# Side-chain preferences of a minibinder against an ABM domain

This site on an ABM domain-containing protein from Pseudomonadota posed a problem of mixed chemistry. It spanned helices and strands, with nonpolar side chains lying among charged groups and exposed backbone. A helical binder had to cover the greasy surface while compensating any polar groups it cut off from water.

Target sequence: MTLKLIAEDFIQPEHLNAVLPLYQELVEKTRSESGCIAYDLYHDHKQKGHFVFIEEWMSREALDLHVQSEHFQRLVPLIDQYQIQAGRFTHLHRFEVLLSNKE

Starting binder, 78 residues: DPLTRLYGYGRRLLQYYGNEAEELSPEVWREFPEIADRFRRELGAALRRGDAAGARRAIEEFVREARELLERAWEALQ

All structures and effects on binding were computational predictions, not measured in any experiment. Each round changed the incumbent, the best binder so far, and was compared with it.

## 1. Glu20Asp

Glu20Asp, in the binder's first helix, was expected to reduce affinity sharply. Glu20 had only grazed target Arg60 and His91, yet with the shorter acid the binder could not be placed reliably. Such light contacts did not explain the size of the loss.

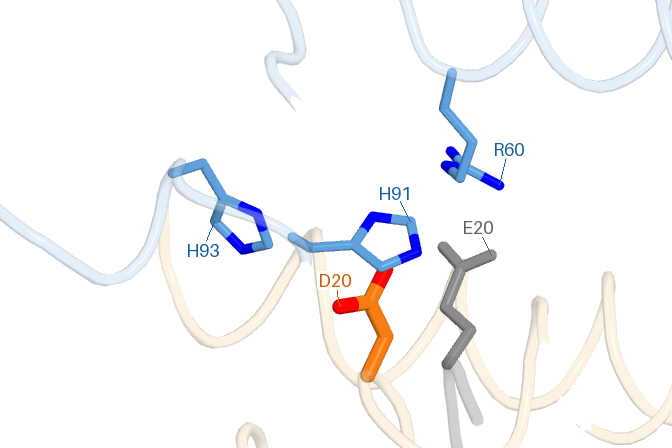
Glu20Asp is shown near target Arg60, His91 and His93, with the old side chain gray, the new one orange and target residues blue. Only one of the repeated predictions is pictured each time, with dashes for its possible hydrogen bonds; the text counts only contacts that most of the models share.

## 2. Glu20Lys

Glu20Lys came out far behind in the prediction. No dependable binding arrangement emerged. Lysine offered length but reversed the charge, so repulsion from target Arg60 was a plausible cause.

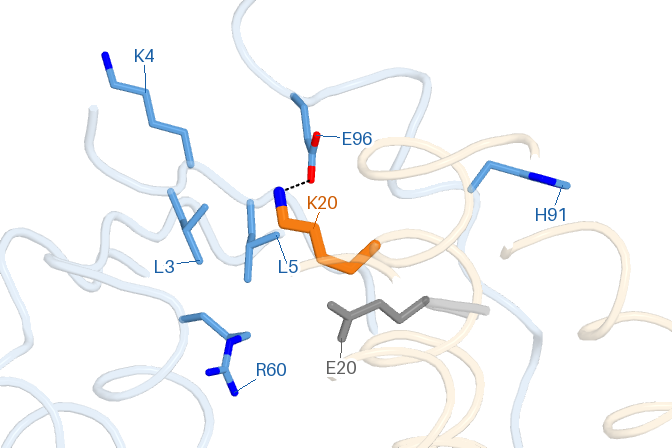
Glu20Lys is shown with target residues including Leu3, Arg60 and His91.

## 3. Arg12Asp

With Arg12Asp in helix 1, predicted affinity was much lower. Arg12 had formed salt bridges with target Asp9 and Asp80 while lying against Phe72 and Val76. The variant's placement was uncertain, but a short acid would presumably lose that nonpolar contact and repel both aspartates.

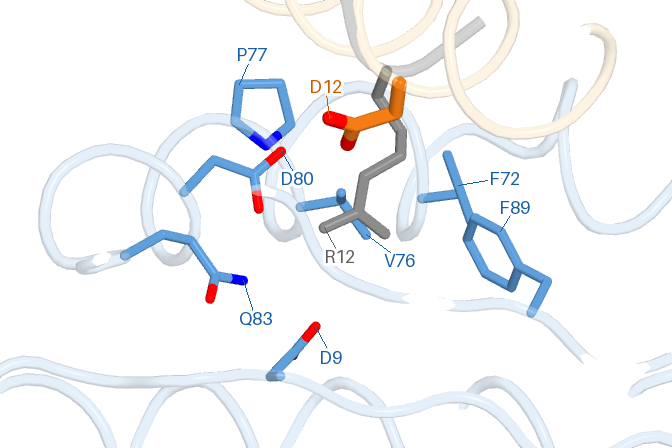
Arg12Asp is overlaid on the earlier design's pose beside target Asp9, Phe72, Val76 and Asp80.

## 4. Gln15Gly

Gln15Gly, in helix 1, was computed to be strongly unfavorable. Gln15 had hydrogen-bonded to the backbone of target Gly87 and rested against that residue and Phe89. The variant gave no convincing complex, perhaps because glycine both removed these contacts and loosened the helix. The starting design remained the incumbent.

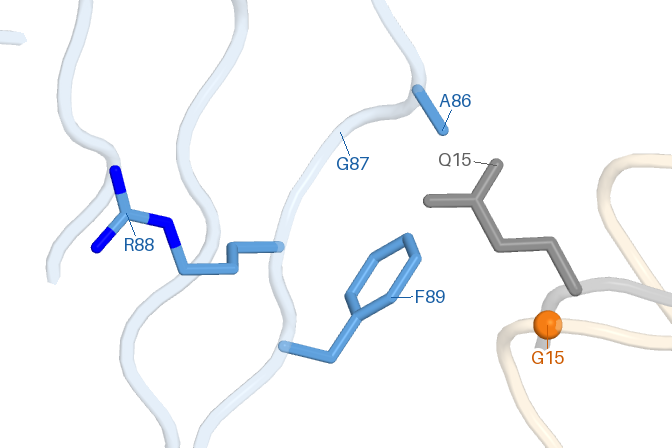
Gln15Gly is shown beside target Ala86, Gly87, Arg88 and Phe89.

## 5. Glu23Gln and Arg67Ser

Together, Glu23Gln in helix 1 and Arg67Ser in helix 3 were expected to enhance affinity, and both were carried forward. Glu23 had made a salt bridge with target Arg94 and a hydrogen bond to the His91 backbone, whereas Gln23 bonded to the backbone of target Phe89. At binder position 67, a hydrogen bond replaced the salt bridge to target Asp64.

Binder Tyr9, Leu13 and Tyr17 also gained contact with target Val67. Closer seating of helix 1 may have outweighed the lost charge pairs, although this round alone could not assign credit to either change.

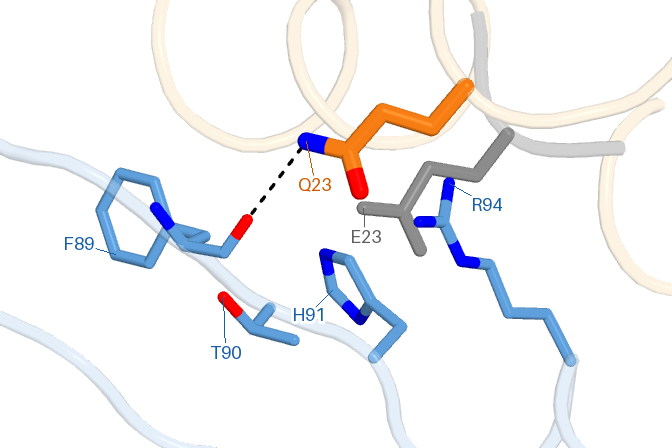
Glu23Gln is shown with target Phe89, Thr90, His91 and Arg94.

## 6. Tyr9Phe

With Tyr9Phe in helix 1, predicted affinity was far lower. Phenylalanine kept the ring contacts with target Val67, Phe72 and Gln73 but lost the hydrogen bond to the Val67 backbone. Since the two side chains differ only by a hydroxyl, that bond appeared to be an important anchor.

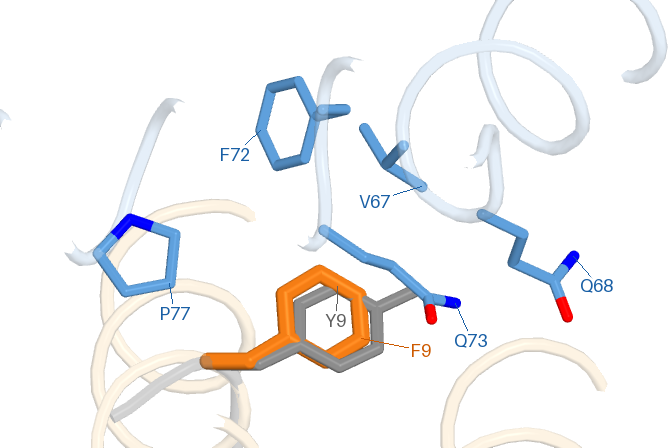
Tyr9Phe is shown among target Val67, Phe72 and Gln73.

## 7. Glu60Ser

Glu60Ser, in helix 3, left predicted affinity essentially unchanged and was not kept. Both side chains merely brushed target Gln68, suggesting a peripheral position. A new contact between binder Arg12 and target Phe89 brought no evident advantage.

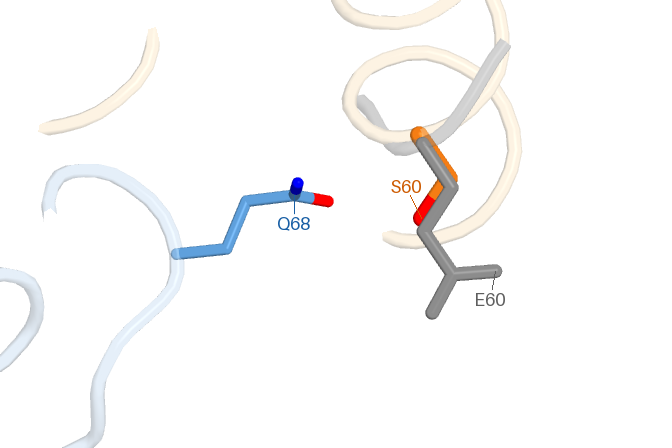
Glu60Ser is shown next to target Gln68.

## 8. Arg5Ser and Tyr9Gln

The helix 1 pair Arg5Ser and Tyr9Gln came out behind in the prediction. Ser5 gave up the arginine's faint contacts with target Gln73, Arg74 and Pro77. Gln9 still met target Gln73 but lost Val67, including the backbone bond, and Phe72. Binder Arg12 also shifted from target Asp9, Phe72 and Val76 toward Gln73 and Pro77. Removing the tyrosine seemed the likelier cause, but the changes were not tested separately.

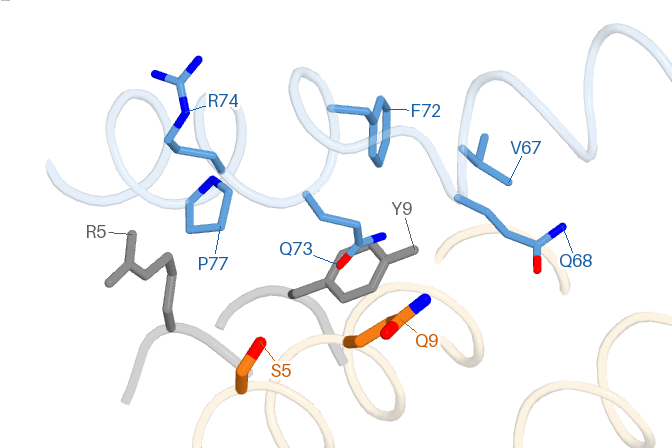
Arg5Ser and Tyr9Gln are shown with target Val67, Phe72, Gln73, Arg74 and Pro77.

## 9. Ser67Arg

Restoring arginine through Ser67Arg was computed to be unfavorable. The salt bridge to target Asp64 returned, but binder Tyr17 lost its hydrogen bond to that aspartate and its contact with target Val67. Binder Glu20 also lost a hydrogen bond to target His93. This reversal showed that serine contributed in its own right, probably by leaving Tyr17 room to share Asp64.

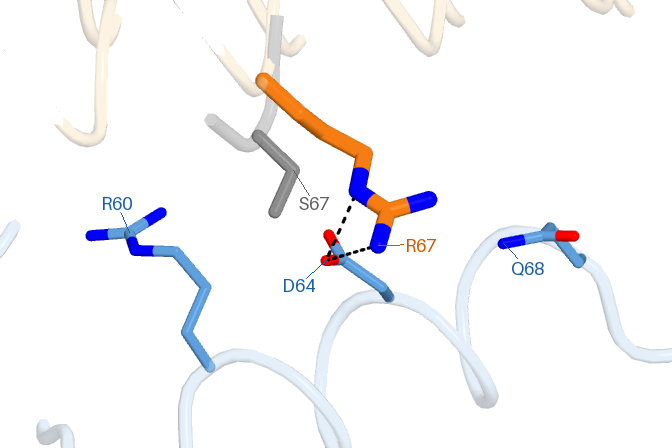
Ser67Arg is shown near target Arg60, Asp64 and Gln68.

## 10. Glu20Asn

Glu20Asn was expected to reduce affinity greatly. In this incumbent, Glu20 made a salt bridge with target Arg60, lay against His91 and hydrogen-bonded to His93. The asparagine variant had no trustworthy placement. Like aspartate, it may have been too short to span these partners.

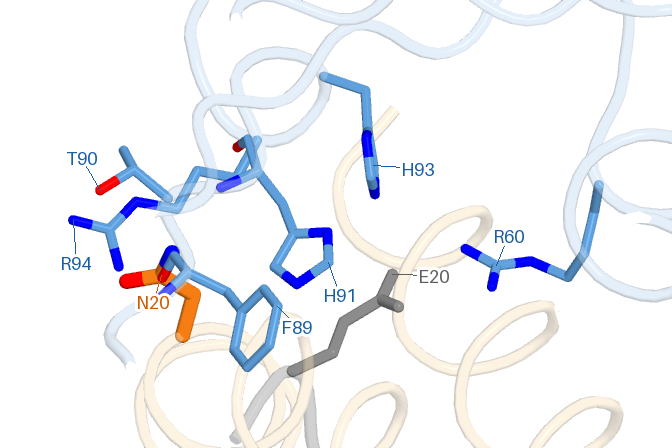
Glu20Asn is superimposed on the earlier design's pose near target Arg60, His91 and His93.

## 11. Asn19Trp

The prediction put Asn19Trp, in helix 1, far behind the incumbent. Asn19 had touched target Phe89 and hydrogen-bonded to its backbone. With tryptophan, the binding geometry was unresolved. The bulky indole probably could not fit against the strand or reproduce the amide's bond.

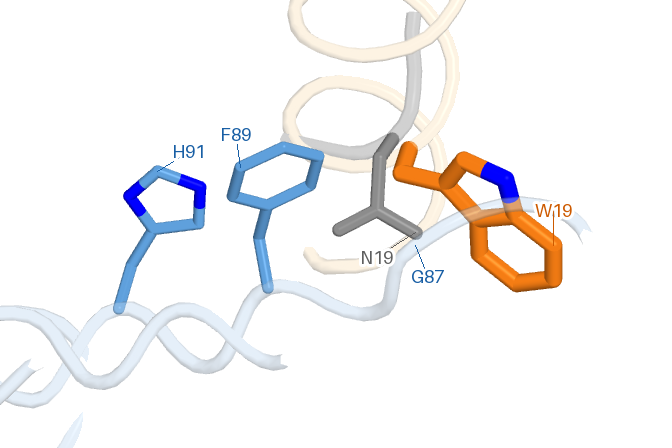
Asn19Trp is laid onto the earlier design's pose beside target Gly87, Phe89 and His91.

## 12. Asn19Gln

With Asn19Gln, predicted affinity was higher, and the change joined the incumbent. Gln19 preserved both interactions with target Phe89 and added a hydrogen bond to the Gly87 backbone. Binder Arg12 also came against target Phe89. The extra methylene apparently let the same amide group reach more of the exposed backbone.

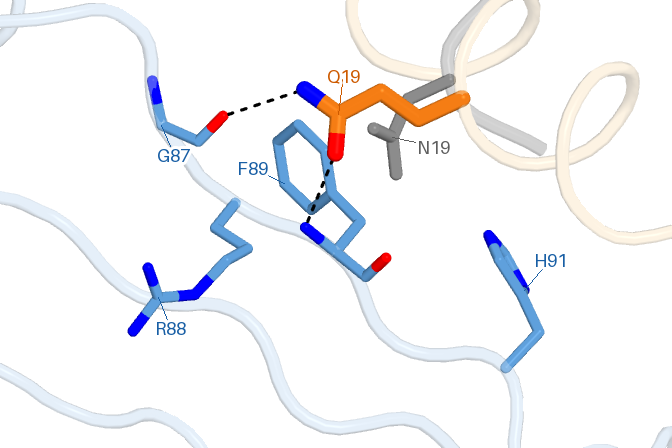
Asn19Gln is shown alongside target Gly87, Arg88, Phe89 and His91.

## 13. Gln23Ile

Gln23Ile was expected to reduce affinity. By this stage, Gln23 bonded to the backbone of both target Phe89 and His91 and touched Arg94. Isoleucine sat against target His91 and Arg94 but could form no side-chain hydrogen bonds. Nonpolar contact seemed a poor substitute along this strand.

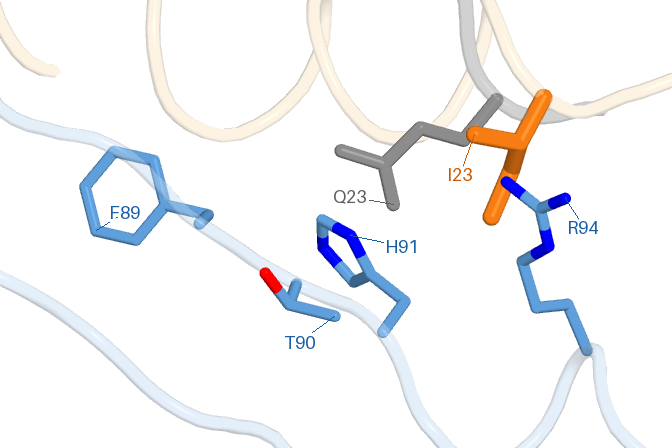
Gln23Ile is shown with target Phe89, Thr90, His91 and Arg94.

## 14. Tyr17Thr

Tyr17Thr, in helix 1, was computed to be highly unfavorable. Tyr17 had combined a hydrogen bond to target Asp64 with nonpolar contact at Val67, and without it the modeled complex was unreliable. Threonine retained a hydroxyl but probably lacked the reach to serve both partners.

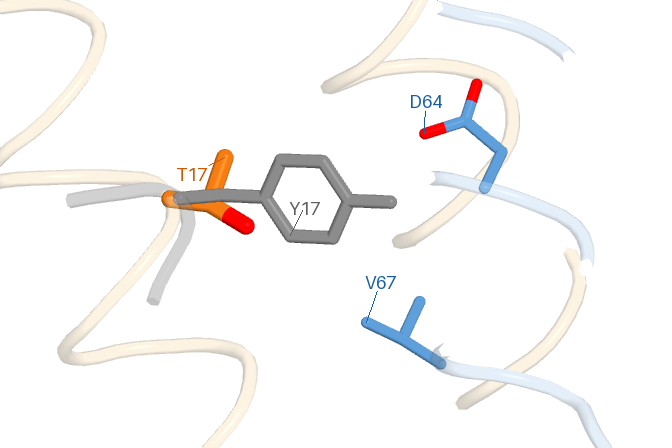
Tyr17Thr is overlaid on the earlier design's pose near target Asp64 and Val67.

## 15. Glu20Tyr

Glu20Tyr came out about level in the prediction, so glutamate stayed. Tyrosine lay against target Arg60 and His91 without the former salt bridge. Elsewhere, binder Ser67 gained a backbone hydrogen bond with target Arg60, binder Trp74 met target Leu3, and binder Val63 left target Asp64.

A negative charge therefore appeared dispensable at position 20. Taken with aspartate, asparagine and lysine, which were tried in earlier incumbents, tyrosine suggested a need for sufficient reach without positive charge.

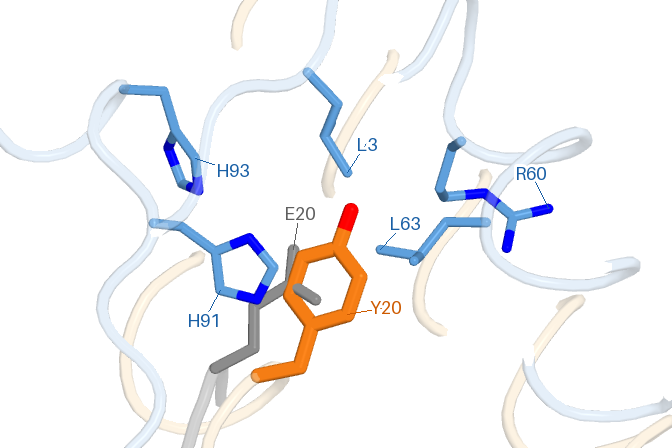
Glu20Tyr is shown among target Leu3, Arg60, His91 and His93.

## 16. Tyr16Ile

Tyr16Ile, in helix 1, came out ahead in the prediction and was retained. Tyr16 had contacted target Leu63, Val67 and Phe89, with no hydrogen bond to the target. Ile16 kept target Phe89 and exchanged the others for Phe72. A compact, wholly nonpolar side chain may have fitted better between these aromatic rings.

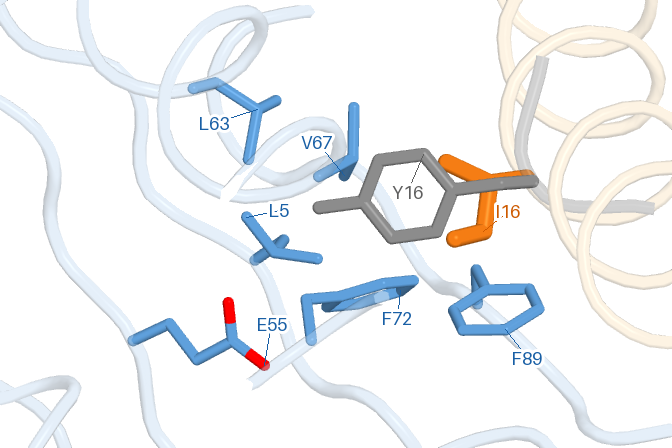
Tyr16Ile is shown with target Leu63, Val67, Phe72 and Phe89.

## 17. Glu71Asn

Glu71Asn, in helix 3, was computed to be favorable and entered the incumbent. Glu71 had leaned on target Arg60 and formed a salt bridge with it, while Asn71 made a hydrogen bond instead. That exchange did not by itself explain the gain. Possibly a smaller, neutral partner suited an arginine already paired with binder Glu20.

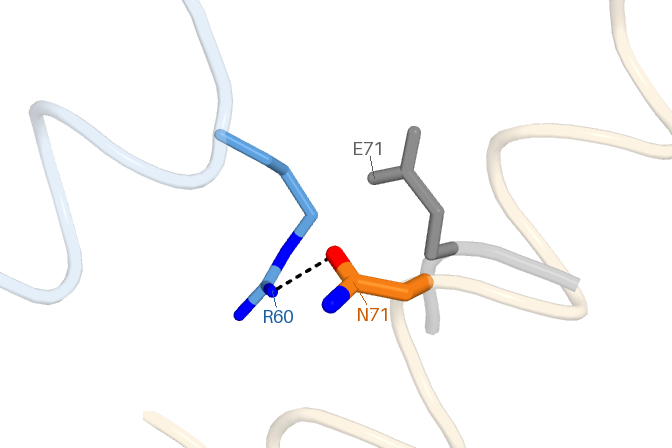
Glu71Asn is shown beside target Arg60.

## 18. Tyr9Arg

After Tyr9Arg, predicted affinity was much lower. Arginine touched and hydrogen-bonded to target Gln73 but abandoned Val67 and Phe72. Every replacement tried for Tyr9 thus lost the bond to the target Val67 backbone, and a bond elsewhere apparently could not compensate.

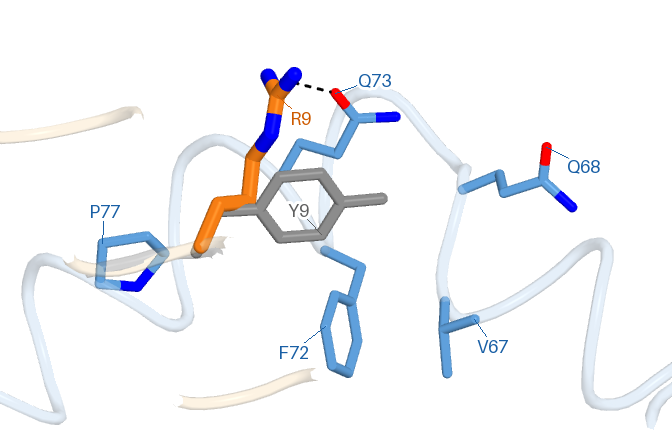
Tyr9Arg is shown near target Val67, Phe72 and Gln73.

## 19. Leu77Ala

Leu77Ala, at the end of helix 3, made no appreciable difference to predicted affinity and was not adopted. Leucine had only skimmed target His93, and alanine made no persistent contact, so there was probably little to lose.

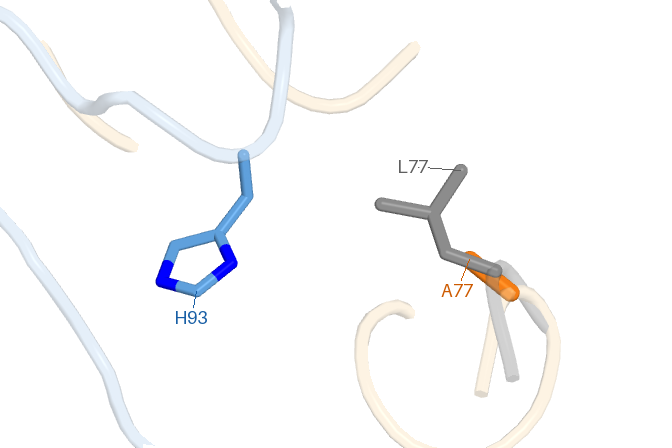
Leu77Ala is shown next to target His93.

## What the predictions favored

The best design was the incumbent from round 17, which combined Tyr16Ile, Asn19Gln, Glu23Gln, Arg67Ser and Glu71Asn. Its predicted affinity was far higher than that of the starting design, and its interface was modeled with confidence.

Final binder: DPLTRLYGYGRRLLQIYGQEAEQLSPEVWREFPEIADRFRRELGAALRRGDAAGARRAIEEFVREASELLNRAWEALQ

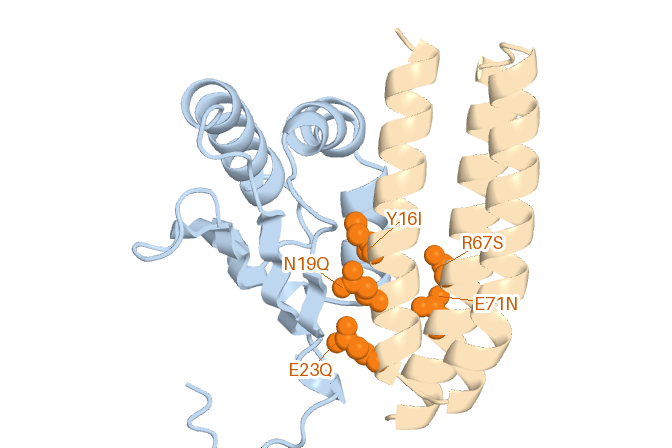
The final complex is shown with the target pale blue, the binder pale orange and side chains that differ from the start as orange spheres.

Helix 1 carried most of the interface. Against the target's helices, the predictions favored tyrosines at binder positions 9 and 17, with both rings on target Val67 and hydrogen bonds to its backbone and to Asp64, respectively. They also favored arginine at position 12, bridging target Asp9 and Asp80, and a compact hydrophobe at position 16, against target Phe72 and Phe89.

Along the target stretch from Ala86 to His91, glutamine was preferred at binder positions 15, 19 and 23, the latter two bonding to backbone in the final model. Position 20 accepted glutamate or tyrosine beside target Arg60 and His91. On helix 3, small neutral polar residues at 67 and 71 were favored over charged partners for target Asp64 and Arg60. Binder Trp74 covered target Met1, Leu3, Arg60 and His93 but was never varied, while binder positions 60 and 77 tolerated smaller residues.

The predictions argued against replacing either anchoring tyrosine, and against an acid at binder position 12, glycine at 15, a bulky ring at 19, short or positive residues at 20, a hydrophobe at 23 or arginine at 67. Overall, they favored side chains of the right length to make a hydrogen bond without displacing a neighbor's contacts.